# Fitting a helical minibinder to a DUF433 domain-containing protein

This site on a bacterial DUF433 domain-containing protein mixes aromatic rings with charged side chains and exposed backbone. A binder must cover nonpolar surface without crowding it, and without cutting polar groups off from both water and partners. The candidate here is a helical minibinder of 90 residues.

Target sequence: MTNPLLARITSDPAIFGGKPIIRGQRFAVEHLLGYLSAGMSEAELLEQFPFLEPDDVKAALLYAGKLSGMTRMSGAAVGAASEEAEAPAR

Starting binder: PGNGTPEDYEEAMSLYKSIIKDADAALAEAKAVPRPSKALLDRLALIAFRIAALLNMIKQKGIDFPPEKIAELRRKHKLLLKTIEEAEAQ

Here is the predicted structure of the unmutated complex.
Amino acid sequence: MTNPLLARITSDPAIFGGKPIIRGQRFAVEHLLGYLSAGMSEAELLEQFPFLEPDDVKAALLYAGKLSGMTRMSGAAVGAASEEAEAPAR
Amino acid sequence: PGNGTPEDYEEAMSLYKSIIKDADAALAEAKAVPRPSKALLDRLALIAFRIAALLNMIKQKGIDFPPEKIAELRRKHKLLLKTIEEAEAQ
């Protein structure tokens, strides 16, 4: 049986083109992980986005961990490690 | 000047100007229609995310940013999230 936290990760073609989102909200896993990587605390996230729950943060991390275990980085992507930091989130 | 550098201040000011312009345009589009499109809702959400990121950057780097602009960012952030919430409730 899959970890029940993963049930919090959903997709909807009408929201961000079907990207992984949190419980049907217009808030993607990539956005949440972006804030964590930028140093925003869980407390600040929950304050800025009142629809979020603490288990959503755990779910997003679990989801990302599973994806990283399934995917290989290409040689080109490895060479441009800092390029992600320069591309703005739109 | 606190912990932020002049370069950090200029970066924050540049982001602020771009974000406010985009927020005003997107909010005006949403107001002009009874039901914002999926793409417009995505755009509103992404702008709200950019506001939260800018506020976090200002805080993390200790940038002495004008308090009235910080207040404006907070108001538009709440307004963007509220606009999405209301559109999705209907």

Every structure and effect described comes from a computed model of the interface, not from measurement. Each mutant is made from the best design so far, called the baseline, and compared with it.

## Asn56 to Phe

In what direction, if any, would mutating binder Asn56 to Phe move binding to the target?

Prediction: Upward. On helix 2, Asn56 hydrogen-bonds to the backbone of target Ala38 and rests against Met40. Phe gives up that bond but lies across target Ala38, Gly39, Met40 and Glu44, while binder Gln60 loses its bond to the Gly39 backbone. The ring's broader coverage probably outweighs both bonds. Phe56 enters the baseline.

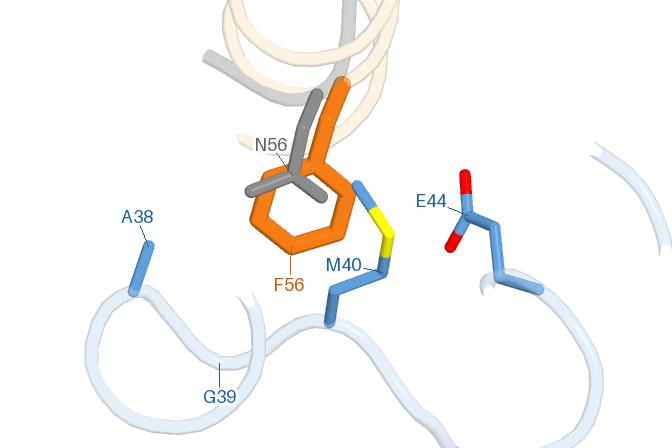
Binder Asn56 (gray) to Phe (orange), with target Ala38, Gly39, Met40 and Glu44 in blue. The close-ups each come from a single predicted structure, whose polar contacts are dashed; a bond that most other predictions lack is treated as absent in the text.

## Phe49 to Ile

Does mutating binder Phe49 to Ile hurt or help binding?

Prediction: It helps. The original ring, on helix 2, meets target Phe16, Phe27, His31 and the target's own Phe49. Ile trades the Phe16 contact for packing against target Tyr35 and keeps the backbone hydrogen bond to that tyrosine. Binder Asp42 also gains contact with target Ile15. A compact, branched side chain may fit among these rings more easily than another ring does. Ile49 is carried forward.

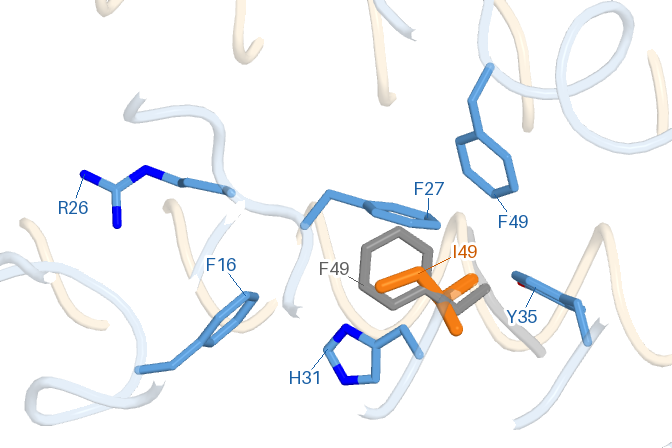
Binder Phe49 to Ile, among target Phe16, Phe27, His31, Tyr35 and Phe49.

## Leu41 to Arg

Is the binder expected to keep, gain or lose binding with Leu41 to Arg?

Prediction: Likely to keep it. Both side chains reach from helix 2 to lie against target Arg26. Arg brings a like charge close, but its long hydrocarbon stem may preserve enough packing to compensate. The baseline retains Leu41.

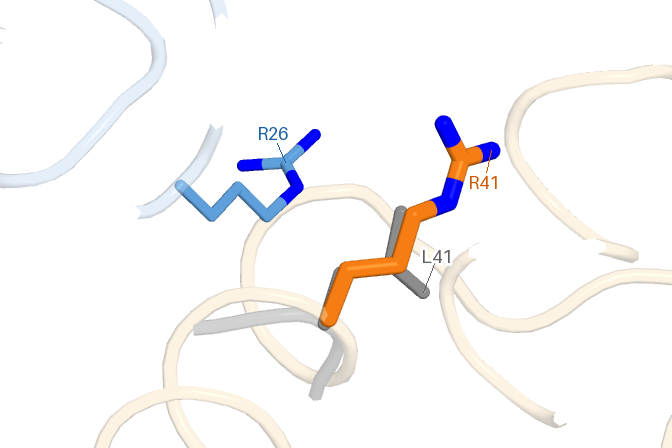
Binder Leu41 to Arg, beside target Arg26.

## Leu81 to Tyr

In the model, does binder Leu81 to Tyr tighten or loosen the complex?

Prediction: It loosens the complex greatly. Leu81, on helix 3, sits against target Phe49. Tyr touches both that ring and target Phe51, and binder His77 gains packing with target Gln48, but binder Ile49 loses contact with target Phe49. The larger side chain may be adding contacts at the expense of the central fit. Leu81 stays.

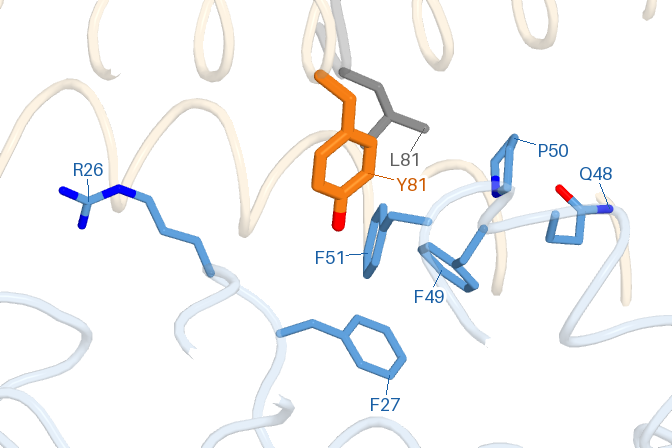
Binder Leu81 to Tyr, near target Gln48, Phe49, Pro50 and Phe51.

## Leu81 to Arg

Does mutating binder Leu81 to Arg sacrifice binding strength?

Prediction: Yes, modelled strength falls. Arg gives up leucine's packing against target Phe49 and only grazes Gln48 and Pro50. Binder His77 also loses its contact with target Phe49 and its hydrogen bond to the Gln48 backbone. A flexible, charged side chain seems a poor cover for this aromatic patch. The baseline is unchanged.

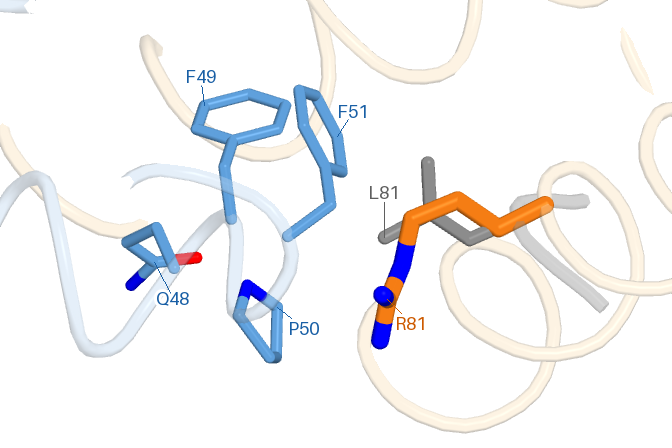
Binder Leu81 to Arg, with target Gln48, Phe49, Pro50 and Phe51.

## Glu88 to Lys

Which way, if at all, would binder Glu88 to Lys move binding?

Prediction: Neither way; it stays about level. Glu88, on helix 3, forms a salt bridge with target Arg26. Lys instead hydrogen-bonds to target Gln25, and binder Asp42 loses contact with target Ile15. Either the bridge contributes little or the new bond makes up for it. The baseline keeps Glu88.

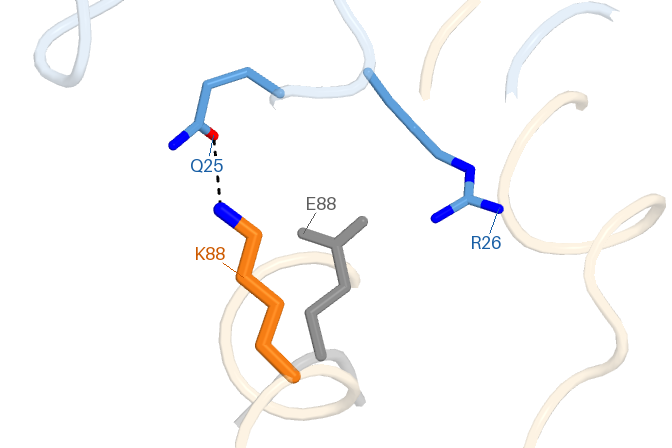
Binder Glu88 to Lys, near target Gln25 and Arg26.

## Asp42 to Leu and His77 to Tyr

Do the binder mutations Asp42 to Leu and His77 to Tyr together hurt or help binding?

Prediction: They hurt severely. On helix 2, Asp42 touches target Ile15 and Phe16, hydrogen-bonds to the Phe16 backbone and pairs with Arg26. On helix 3, His77 bonds to the target's Gln48 backbone and touches its Phe49. The mutant cannot be placed reliably on the target, so its contacts are unknown. Losing polar anchors is a plausible cause, since a Leu side chain forms neither hydrogen bonds nor salt bridges, but the two mutations cannot be judged separately. Neither is kept.

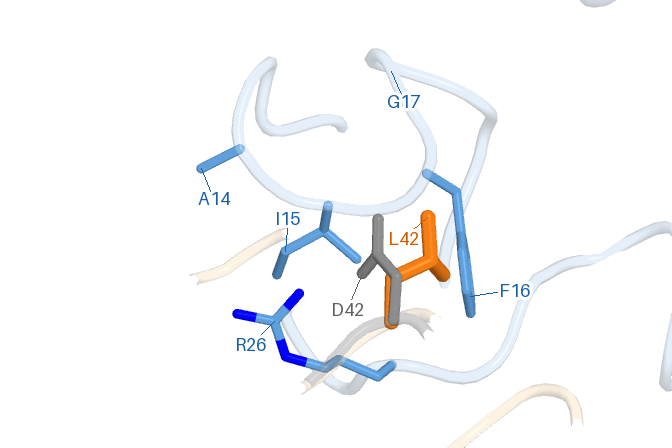
Binder Asp42 to Leu, with the mutant laid onto the baseline pose beside target Ile15, Phe16 and Arg26.

## Ile49 to Leu and Leu81 to Tyr

Should a binder carrying Ile49 to Leu and Leu81 to Tyr keep, gain or lose binding?

Prediction: Likely to lose binding. Leu49 retains all of isoleucine's partners, Tyr81 again meets target Phe49 and Phe51, and binder Ala45 loses contact with target Phe16. The drop is smaller than with Tyr81 alone, so Leu49 may accommodate the tyrosine better, although its effect by itself is untested. The baseline stands.

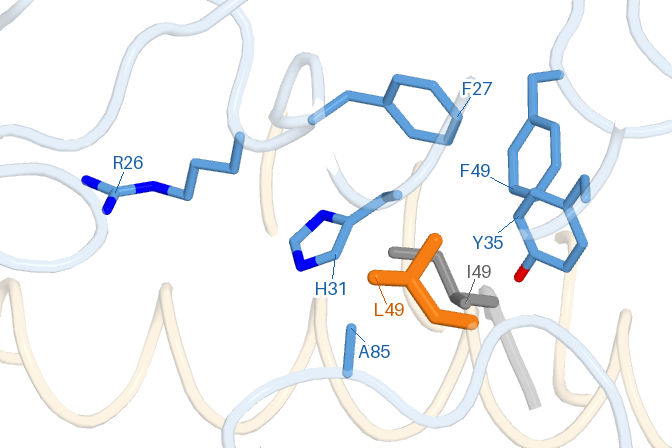
Binder Ile49 to Leu, among target Phe27, His31, Tyr35 and Phe49.

## Leu81 to Val

Does binder Leu81 to Val tighten or loosen the modelled complex?

Prediction: It loosens the complex greatly. Val loses the contact with target Phe49 and merely brushes Phe51. Binder His77 gains packing with target Gln48, while binder Asp42 loses it with target Ile15. Valine is nonpolar but probably too short. Together with Tyr and Arg, it suggests that both size and chemistry matter here. Leu81 remains.

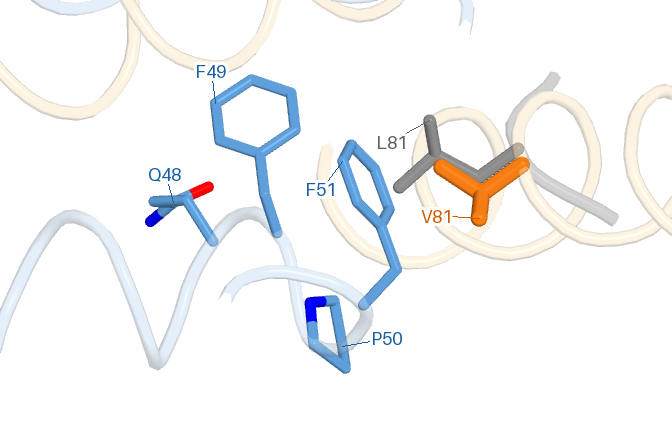
Binder Leu81 to Val, near target Gln48, Phe49, Pro50 and Phe51.

## Ala25 to Glu and Ala52 to Val

Do the binder mutations Ala25 to Glu and Ala52 to Val sacrifice binding strength?

Prediction: No, modelled strength improves. Position 25, on helix 1, has no lasting target contact before or after. On helix 2, Val52 keeps alanine's contacts with target Tyr35 and Phe49 and adds Gln48. Fuller packing is a plausible explanation, but neither mutation is tested alone. Both join the baseline.

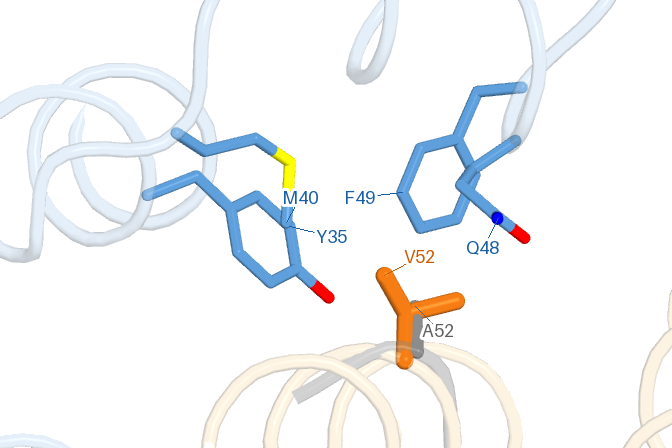
Binder Ala52 to Val, with target Tyr35, Met40, Gln48 and Phe49.

## Ile49 to Trp

In what direction, if any, would binder Ile49 to Trp move binding?

Prediction: Sharply downward. Trp gains a hydrogen bond to the target's Arg26 backbone and a contact with its Phe51, but stops packing against Tyr35. Binder His77 loses its bond to target Gln48, and binder Leu81 loses contact with target Phe49. The bulky ring probably disturbs the seating of helix 3. Ile49 stays.

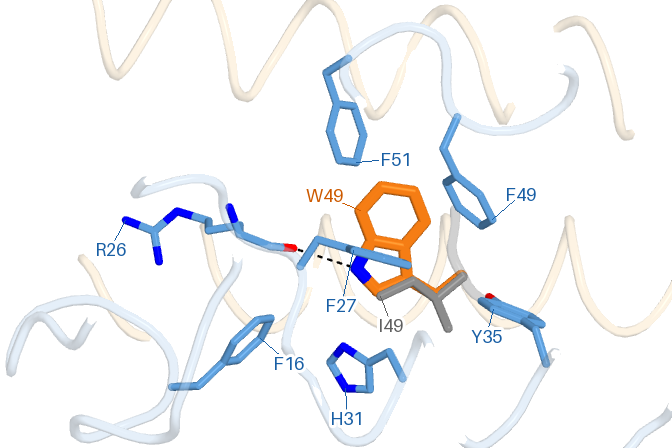
Binder Ile49 to Trp, among target Arg26, Phe27, His31, Tyr35, Phe49 and Phe51.

## Lys59 to His and Glu88 to Arg

Is binding helped or hurt by combining binder Lys59 to His with Glu88 to Arg?

Prediction: It is badly hurt. Two salt bridges disappear, from Lys59 on helix 2 to target Glu44 and from Glu88 to target Arg26. The binder docks differently, with Arg88 against target Ala80 and His59 lacking a consistent partner. The earlier tolerance of Lys88 casts suspicion on His59 or on losing both bridges at once, though an effect specific to Arg88 remains possible. Neither mutation is adopted.

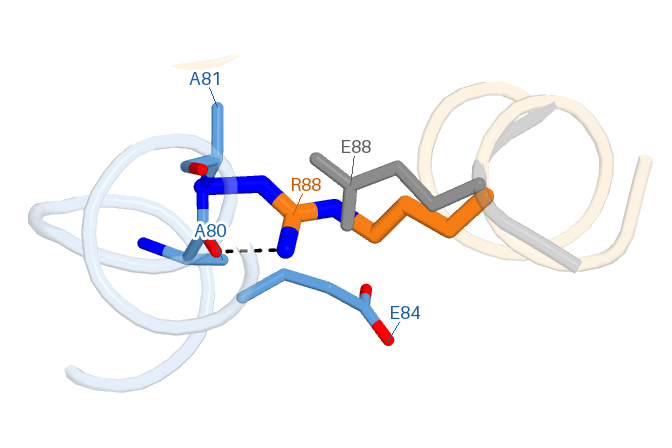
Binder Glu88 to Arg, with the baseline binder laid onto the new pose near target Ala80, Ala81 and Glu84.

## Ala32 to Ser and Glu88 to Asp

Is a binder with Ala32 to Ser and Glu88 to Asp expected to keep, gain or lose binding?

Prediction: Likely to keep it. Neither Ala nor Ser at position 32, on helix 1, steadily touches the target. Asp88 is shorter than Glu but still pairs with target Arg26, so the interface chemistry changes little. The baseline is unchanged.

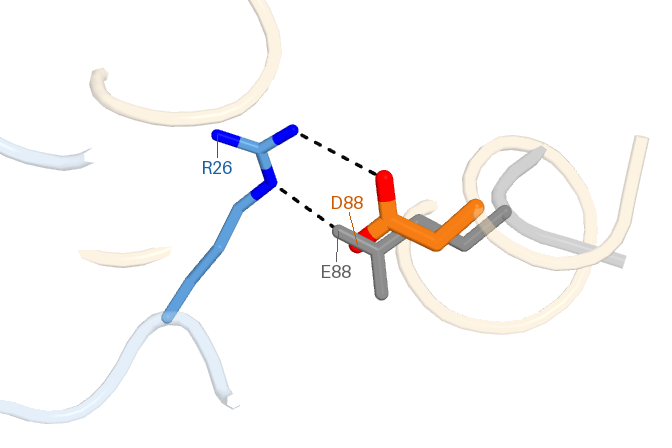
Binder Glu88 to Asp, beside target Arg26.

## Ile49 to Asn and Lys69 to Glu

In the model, do binder Ile49 to Asn and Lys69 to Glu tighten or loosen the complex?

Prediction: They loosen it. Asn49 hydrogen-bonds to target His31 and keeps the backbone bond to Tyr35, but loses all of isoleucine's packing. Binder Phe56 and Leu81 also part from target Glu44 and Phe49, respectively. Position 69, on helix 3, has no regular target partner in either form. Lost nonpolar contact is the likelier cause, although the charge reversal may contribute. Both mutations are dropped.

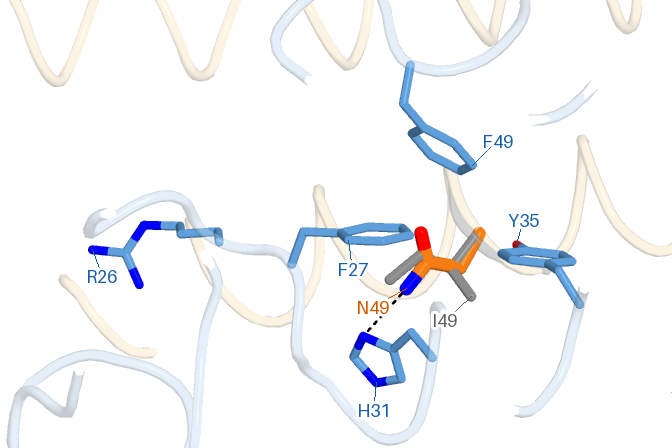
Binder Ile49 to Asn, among target Phe27, His31, Tyr35 and Phe49.

## Ala32 to Ser and Gln60 to Lys

Does pairing binder Ala32 to Ser with Gln60 to Lys sacrifice binding strength?

Prediction: No, modelled strength is roughly preserved. Ser32 again makes no sustained target contact. On helix 2, Gln60 only skims target Ala38, whereas Lys hydrogen-bonds to its backbone. Such a bond may do little more than replace one with water. The baseline stands.

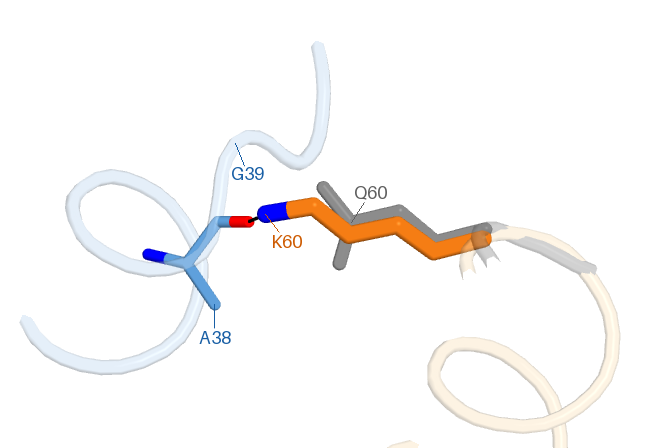
Binder Gln60 to Lys, near target Ala38 and Gly39.

## Leu15 to Ala

Which way, if at all, would binder Leu15 to Ala move binding?

Prediction: It stays about where it is. Neither side chain at this helix 1 position holds a contact with the target, which probably explains the tolerance. Leu15 is retained.

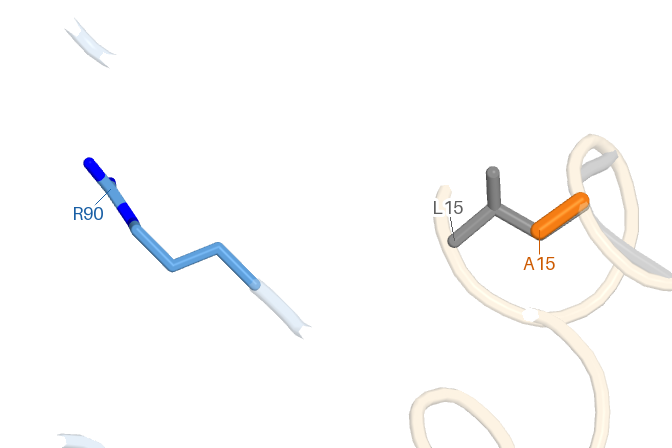
Binder Leu15 to Ala, shown with target Arg90.

## The resulting design

The best design carries Ala25 to Glu, Phe49 to Ile, Ala52 to Val and Asn56 to Phe. It is predicted to bind far better than the starting binder, and its interface is modelled with confidence.

Final binder: PGNGTPEDYEEAMSLYKSIIKDADEALAEAKAVPRPSKALLDRLALIAIRIVALLFMIKQKGIDFPPEKIAELRRKHKLLLKTIEEAEAQ

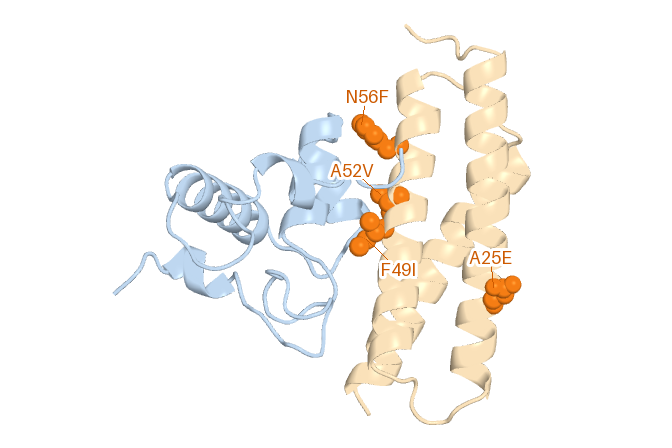
The final complex, with the target pale blue, the binder pale orange and the side chains that differ from the start as orange spheres.

## What this target wants from a binder

The predictions favor a well-fitted nonpolar face on helix 2. Binder position 49 suits a medium-sized aliphatic side chain, with Ile lying among target Phe27, His31, Tyr35 and Phe49. Position 56 benefits from a ring spread over the surface around target Met40. Val fits at 52, though its gain is seen only alongside Glu25. On helix 3, position 81 favors Leu against target Phe49 over Val, Tyr or Arg.

Around this core, the predictions favor keeping the polar links from binder Asp42 to target Phe16 and Arg26, binder His77 to target Gln48, and binder Lys59 to target Glu44, although the evidence for each comes from double mutants. Binder positions 41, 60 and 88 tolerate some substitutions without a predicted gain. The changes to avoid are excess bulk or, probably, polarity at binder position 49, a shorter, bulkier or charged residue at 81, and the removal of several polar links at once.